# Weighing substitutions in a minibinder for ribosomal protein uL5

The target is uL5, a protein of the large ribosomal subunit, from the Parcubacteria group. The site spans several of its strands and the neighboring loops and helices, mixing glycines and hydrophobic residues with lysines and arginines.

Target sequence: MQRNRLEKIVVSVGVGKMRQNQQFEEKILPVIIEELALITGQKAAPRGAKKSIAGFKSREGDIIGLTTTLRGKRMEDFLKRLVNISLPRVRDFRGIDLKHFDDRGNLTIGFREHTVFPEINAETSKANFGLQVTLVSDAKTKEEGVAFFRDLGLPIKSK

Starting minibinder, 77 residues: PDIQAIADDFHELYDRGKLNAKNVKRVLEKHGVLFDDDIVEYVLFYLTLIGGGAEEVSDDEFKREAYAFMKQLLESQ

The predicted pose of the binder on its target:
Amino acid sequence: MQRNRLEKIVVSVGVGKMRQNQQFEEKILPVIIEELALITGQKAAPRGAKKSIAGFKSREGDIIGLTTTLRGKRMEDFLKRLVNISLPRVRDFRGIDLKHFDDRGNLTIGFREHTVFPEINAETSKANFGLQVTLVSDAKTKEEGVAFFRDLGLPIKSK
Amino acid sequence: PDIQAIADDFHELYDRGKLNAKNVKRVLEKHGVLFDDDIVEYVLFYLTLIGGGAEEVSDDEFKREAYAFMKQLLESQ
Repeated sequence: MQRNRLEKIVVSVGVGKMRQNQQFEEKILPVIIEELALITGQKAAPRGAKKSIAGFKSREGDIIGLTTTLRGKRMEDFLKRLVNISLPRVRDFRGIDLKHFDDRGNLTIGFREHTVFPEINAETSKANFGLQVTLVSDAKTKEEGVAFFRDLGLPIKSK
Repeated sequence: PDIQAIADDFHELYDRGKLNAKNVKRVLEKHGVLFDDDIVEYVLFYLTLIGGGAEEVSDDEFKREAYAFMKQLLESQ
């Protein structure tokens, strides 16, 4: 029995930079929502959409991000694909640096291209976007979280 | 605001494993930039993508991308 448990995986996409595209809401955003749903198995929710005024002369209500939280079986299935397929697809991947853990041992991994996920066909994908994956456990310290995620099979650097 | 200094401070947070919303907000406030929490979260998200974790990034590349991002964001204000 492991001493710790994985509690959730939060998958996020930032779209604030993409809002400079003239057809963002009509053509780009629906594609991102659809492809993120393929990756995660769930529909993502917009973040900051109704209240954000940030970005390049953006109007009030502009969408700046998408997020979804994976729990249970979808979380476990996503973790397997992340470790066994997506991470090995990253070019020049040398392991996860300890700096990517927070003080509680949660891990955030940024992917510049979503096409590293097996659900996405890079030749037919209609968008290119980055996403970040935050792995949240019940660990209480950085050392505890590092040990837990290493036991789960994540390739974490020694020091 | 001194955008290069902001980028350098973000890089220092990144190198030390201290990239989080609280520290990003503190760096911005140190340099006179007062963003609401939604914008601070967006800045954190972008810095995390620059830093990757899955992809390698050089110190100079991080600083250049952080500089360009903040310059564009501040100019849109």

All structures and binding outcomes here are predictions from modeled complexes, not measurements. Each variant is built on the baseline, meaning the best design so far, and compared with it.

## 1. Y46E

Q: Is the Y46E variant predicted to improve on the starting design?

A: Yes, by a wide margin. In binder helix 3, Tyr46 lies against target Lys17 and hydrogen-bonds to it. Glu46 keeps the packing and forms a salt bridge, suggesting that a negative charge suits this lysine better than a neutral ring. Binder Phe35, Tyr42 and Phe45 also gain contacts. Y46E enters the baseline.

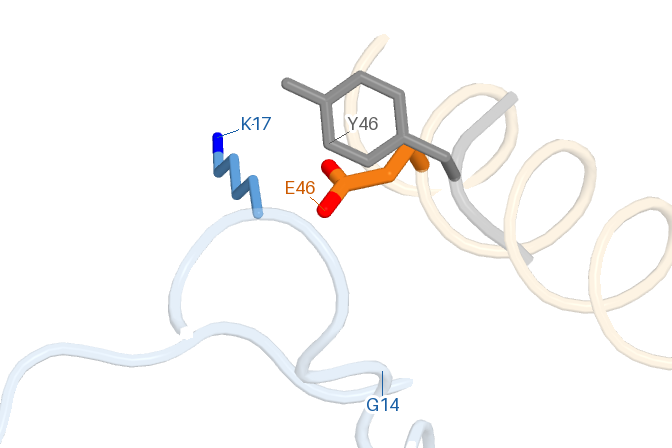
Y46E beside target Gly14 and Lys17, with the old side chain gray, the new one orange and target residues blue. Throughout, dashed lines are the polar contacts of just the one model drawn; the text goes by what most predictions agree on, which may be fewer bonds.

## 2. E56Y

Q: How would E56Y change the predicted interaction with the target?

A: It would weaken it. Glu56, in a binder loop, rests against target Arg94 and forms a salt bridge with target Lys157. Tyrosine preserves the first contact but has no charge for the second, a likely reason for the decline. The baseline keeps Glu56.

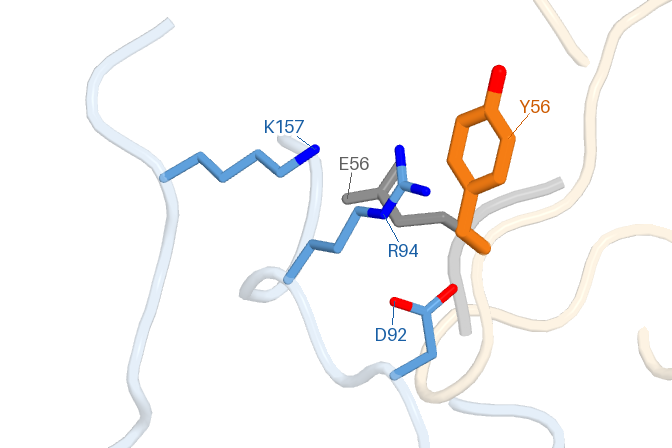
E56Y with target Asp92, Arg94 and Lys157.

## 3. F45I

Q: What happens to modeled binding when the binder carries F45I?

A: It stays about level. Phe45, in binder helix 3, covers target Val13, Gly14, Gly130, Leu131 and Gln132. The smaller isoleucine meets target Ser12, Gly14 and Gln132, apparently supplying enough hydrophobic bulk without a ring. The baseline is unchanged.

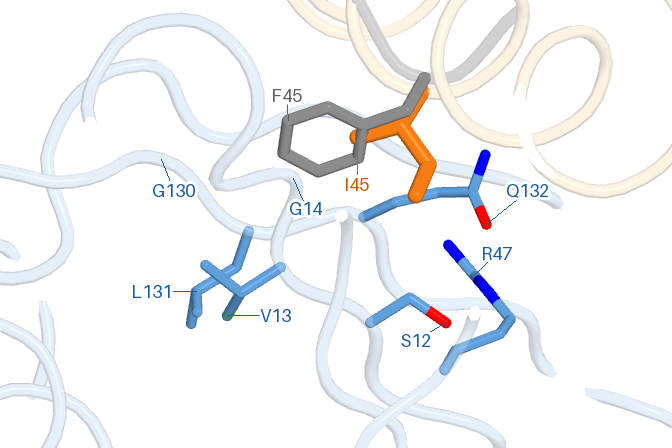
F45I among target residues including Ser12, Gly14 and Gln132.

## 4. G17N and E46T

Q: True or false: G17N with E46T strengthens predicted binding.

A: False; it becomes far weaker. In the baseline, binder loop residue Gly17 grazes target Lys99 and Phe101, while binder Glu46 pairs with target Lys17. The variant cannot be placed reliably on the target, so its contacts are unknown. Threonine removes a charge and replacing glycine may strain the loop, but their effects cannot be separated. Neither is kept.

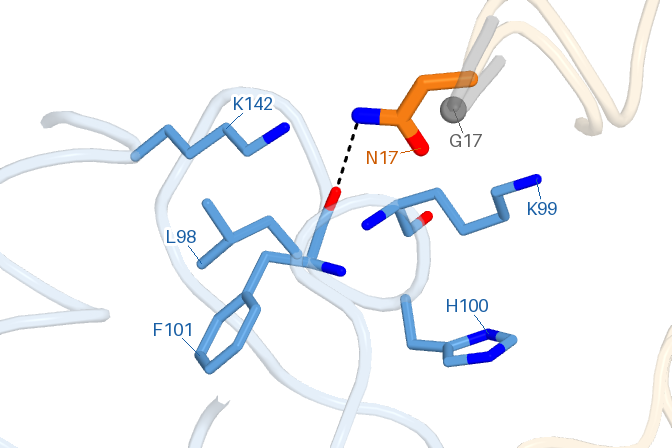
G17N near target Lys99, His100 and Phe101.

## 5. Q77E

Q: Is Q77E expected to be an improvement on the baseline?

A: No, a step backward. The binder's terminal Gln77 sits against target Gly55, whereas Glu77 finds no lasting partner. Elsewhere, binder Phe45 loses target Gly130 and binder Ala54 loses target Phe93. A charged side chain may prefer water to this uncharged spot. Gln77 stays.

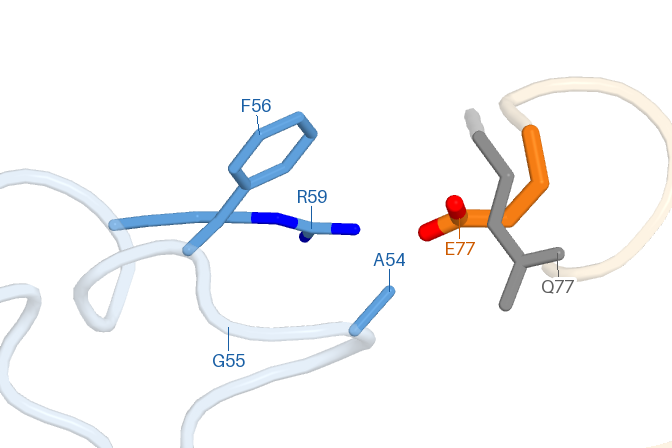
Q77E with target Ala54, Gly55, Phe56 and Arg59.

## 6. E56A and L73R

Q: How would E56A and L73R together change the modeled interaction?

A: They would weaken it greatly. Alanine at binder position 56 gives up both target Arg94 and the Lys157 salt bridge. In binder helix 4, Arg73 retains leucine's contact with target Phe56 and adds hydrogen bonds to the backbone of target Lys57, but binder Tyr42 loses its bond to the target's Lys17 backbone. A cost from removing the acid would agree with E56Y, though L73R may contribute. Both are dropped.

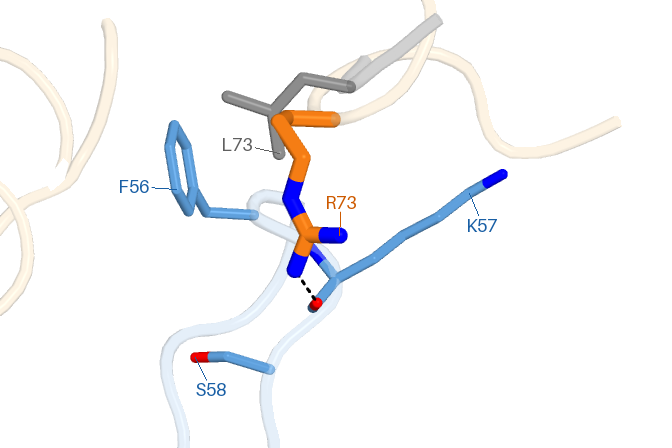
L73R beside target Phe56, Lys57 and Ser58.

## 7. D15W and Y42F

Q: What happens to binding when the binder carries D15W and Y42F?

A: It is predicted to deteriorate. In binder helix 1, Asp15 forms a salt bridge with target Lys99, which Trp15 only brushes. In helix 3, Phe42 lacks the hydroxyl that lets tyrosine bond to the target's Lys17 backbone. Its ring keeps target Gly16 but trades Gly14 and Ile64 for Ile53 and Phe56. Either lost polar contact could matter, and the baseline stands.

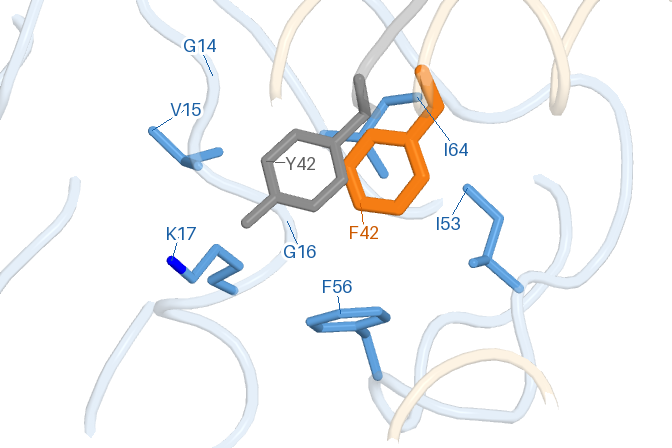
Y42F with target Gly14, Gly16, Lys17, Ile53, Phe56 and Ile64.

## 8. K18R and E56L

Q: True or false: K18R with E56L strengthens binding to the target.

A: False; computed binding gets weaker. Both binder loop positions lose salt bridges. Arg18 fails to maintain lysine's pairing with target Asp103, despite having the same charge. Leu56 gives up target Lys157 and only skims target Asp92 and Arg94. The share of each substitution is unknown, and neither is carried forward.

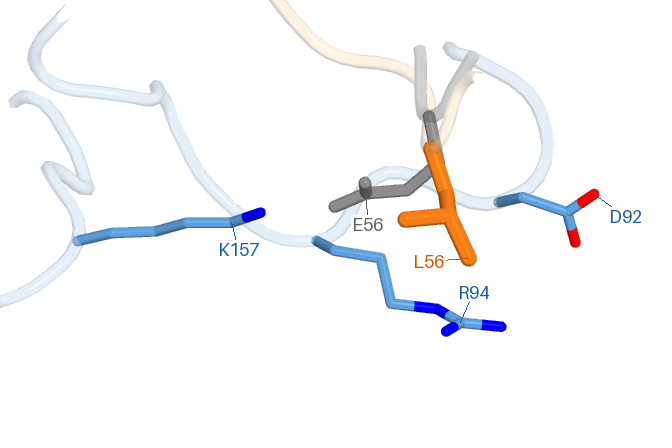
E56L near target Asp92, Arg94 and Lys157.

## 9. G17D and F45S

Q: Is the variant with G17D and F45S predicted to outperform the baseline?

A: No, it is a large step backward. No dependable binding arrangement emerges, so any explanation is tentative. Small, polar serine probably cannot replace binder Phe45 across the target's strands as isoleucine can. However, binder Gly17, near target Lys99 and Phe101, is again replaced, and its loop may need glycine's flexibility. The baseline keeps both original residues.

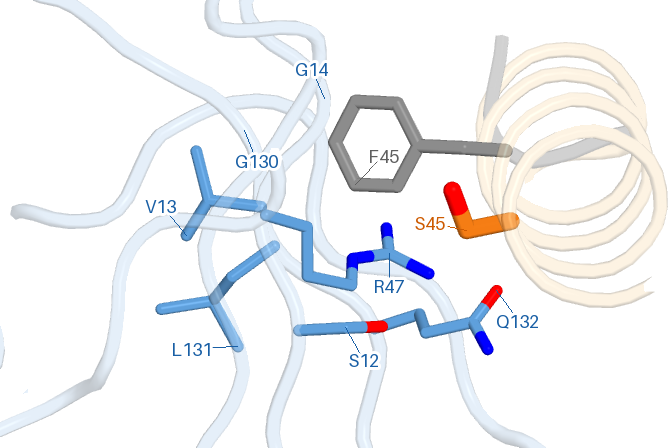
F45S with target Ser12 to Gly14 and Gly130 to Gln132.

## 10. L49V and E61Q

Q: How would L49V and E61Q change the predicted interaction?

A: They would strengthen it. Leu49, in binder helix 3, touches target Gly110, Phe111 and Gly130, and its backbone hydrogen-bonds to target Arg112. The shorter Val49 simply rests against that arginine. In binder helix 4, Glu61 has no stable target partner, and Gln61 just reaches Arg112. Elsewhere, binder Asp38 gains packing while Phe35, Tyr42 and Glu46 lose some. These mixed changes do not readily explain the gain. Both substitutions join the baseline.

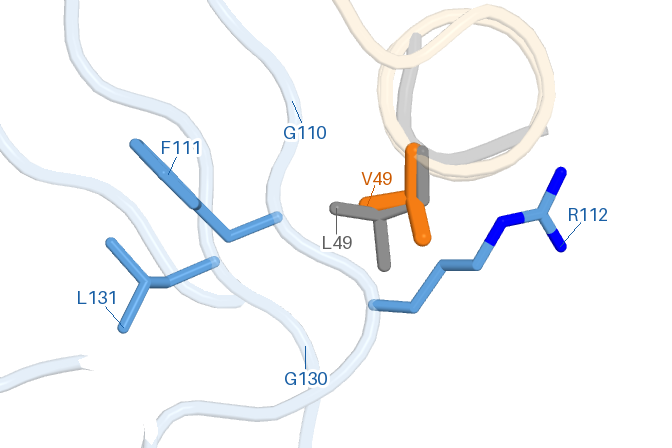
L49V beside target Gly110, Phe111, Arg112 and Gly130.

## 11. Y14I and D38A

Q: What happens to modeled binding with Y14I and D38A?

A: It improves. Tyr14, in binder helix 1, lies against target Lys99 and His100, which Ile14 scarcely reaches. Asp38, in helix 3, bonds to the target's Lys50 backbone and contacts its Ile64, while Ala38 only grazes target Gly48, Ala49 and Ile64. Binder Phe45 gains target Ser12. Smaller side chains might let the binder settle more comfortably, but the contacts alone do not account for the result. The pair is carried forward.

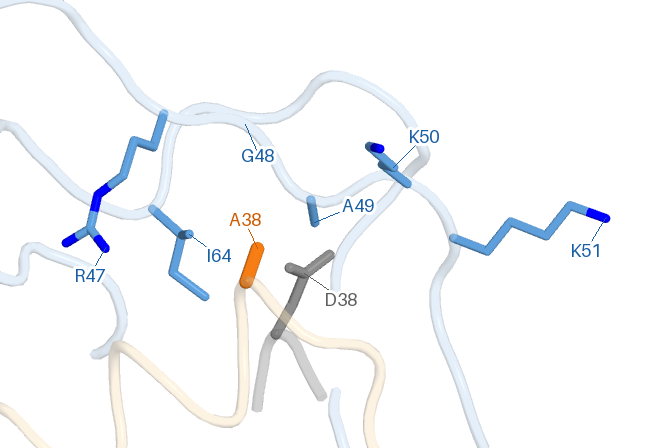
D38A near target Gly48, Ala49, Lys50 and Ile64.

## 12. D36W

Q: True or false: D36W strengthens predicted binding.

A: False; it weakens sharply. From a binder loop, Asp36 hydrogen-bonds to the backbone of target Lys50 and Lys51. Bulky tryptophan loses those bonds and makes only glancing contact with target Arg59. Binder Leu73 and Gln77 also lose target Phe56 and Gly55, respectively, suggesting that the small acceptor helps secure this whole target loop. Asp36 stays.

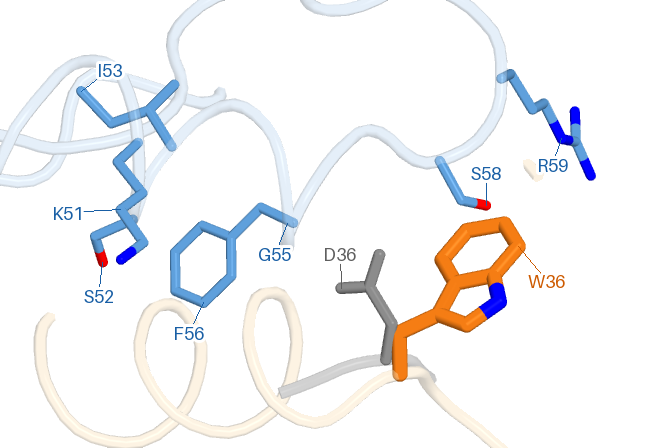
D36W along the target loop containing Lys51, Gly55, Phe56 and Arg59.

## 13. L34V

Q: Is L34V predicted to be an improvement on the baseline?

A: No, the two are roughly equal. Binder loop residue Leu34 only brushes target Ile53, and Val34 has no persistent contact. There seems to be little to lose at this edge of the interface. The baseline retains leucine.

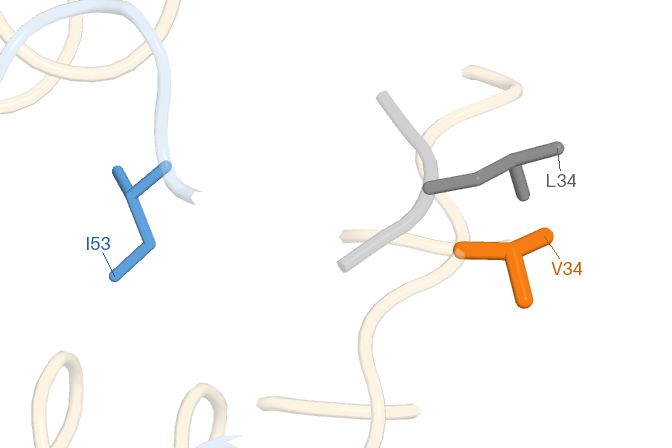
L34V beside target Ile53.

## 14. Y42F and V49W

Q: How would Y42F and V49W change the computed interaction?

A: They would weaken it severely. Binder Phe42 again lacks the bond to the target's Lys17 backbone and shifts to target Ile53 and Phe56. Binder Trp49 extends beyond valine's partner, target Arg112, to Phe111 and Gly130, while binder Phe45 loses target Gly130 and Leu131. The large indole may crowd its helix 3 neighbor, although neither substitution is tested alone. Both are discarded.

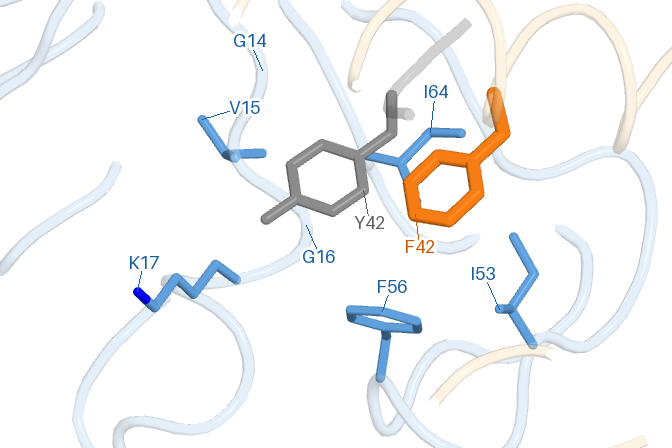
Y42F among target residues including Lys17, Ile53 and Phe56.

## 15. F45W

Q: What happens to binding when the binder carries F45W?

A: It is expected to stay about level. Binder Trp45 keeps target Ser12, Val13 and Gln132, adding a hydrogen bond to the last. It exchanges target Gly14, Gly130 and Leu131 for Arg47, Gly65, Leu66 and Thr67. Gains and losses may cancel, and together with F45I this suggests tolerance for different hydrophobic shapes. Phe45 remains.

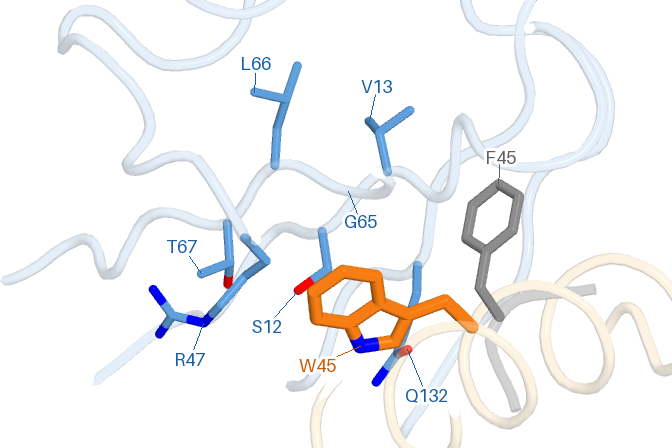
F45W with target Ser12, Val13, Arg47, Gly65 to Thr67 and Gln132.

## 16. L34W

Q: True or false: L34W strengthens binding to the target.

A: False; predicted binding is essentially unchanged. Binder Trp34 loses leucine's faint contact with target Ile53 and finds no steady replacement. With both smaller and larger side chains tolerated, this loop position probably contributes little. The baseline stands.

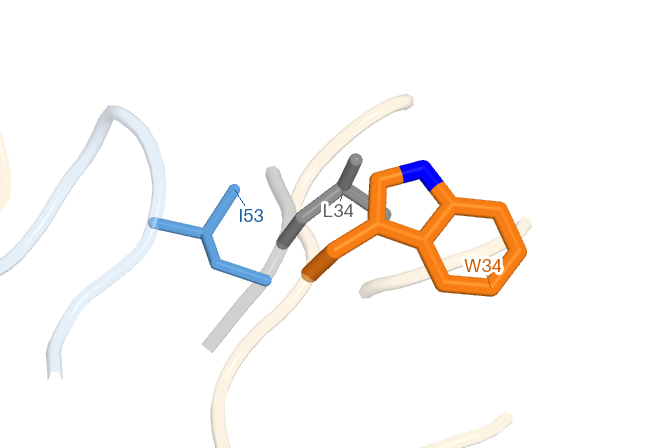
L34W near target Ile53.

## 17. T48R and V49L

Q: Is the variant with T48R and V49L predicted to improve on the baseline?

A: No, it is far worse. In binder helix 3, Arg48 keeps threonine's contact with target Gln132 and adds target Thr108. Binder Leu49 leaves target Arg112 for Gly110, Gly130 and Leu131. Meanwhile, binder Phe45 loses target Ser12 and Gly130, and binder Glu55 loses its salt bridge to Arg112. Added bulk or positive charge may disturb these neighbors. Earlier baselines accommodate Leu49, so leucine alone may not explain so large a fall. Neither substitution is kept.

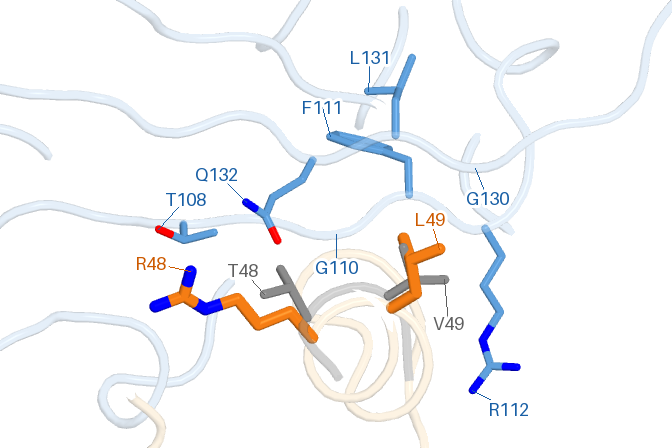
V49L and T48R with target Thr108, Gly110, Arg112 and Gly130 to Gln132.

## The best design and what the target wants

The best design is variant 11, which carries Y14I, D38A, Y46E, L49V and E61Q. It is predicted to bind far better than the start, and its interface is modeled with confidence.

Final sequence: PDIQAIADDFHELIDRGKLNAKNVKRVLEKHGVLFDDAIVEYVLFELTVIGGGAEEVSDDQFKREAYAFMKQLLESQ

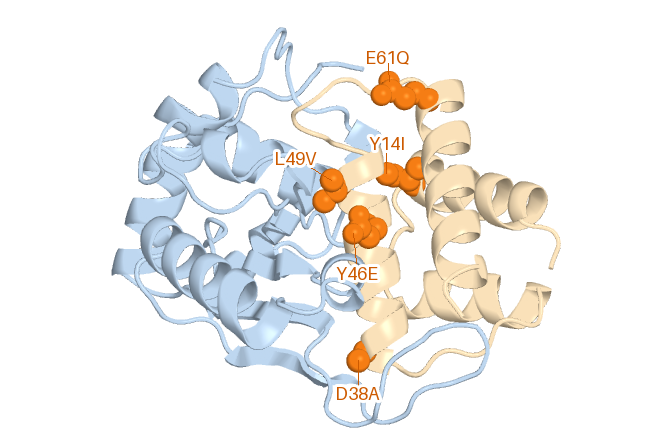
The final complex, with the target pale blue, the binder pale orange and side chains that differ from the start as orange spheres.

The predictions favor an interface built around binder helix 3. Position 45 suits a substantial hydrophobic side chain over the target's strands, with phenylalanine, isoleucine and tryptophan about equal. Tyr42 offers both a ring and a hydrogen bond to the target's backbone, and compact Thr48 and Val49 appear preferable to larger residues, though the evidence for all three comes from paired substitutions. Glutamate at 46, near target Lys17, gives the clearest single gain, even though that pairing is not among the final model's steady contacts.

Around this helix, the models favor well-placed polar partners: binder Asp36 for the backbone of target Lys50 and Lys51, binder Glu56 for target Lys157, and neutral binder Gln77 beside target Gly55. The final model also pairs binder Lys18 with target Asp103, and binder Glu55 and Glu65 with target Arg112. Smaller residues at binder positions 14 and 38 are favored together, while position 34 is permissive.

The predictions argue against removing the binder's acids at 36 and 56 or adding one at 77. With less certainty about individual causes, they also discourage replacing binder Gly17, removing the Tyr42 hydroxyl, putting a small polar residue at 45, and crowding positions 48 and 49.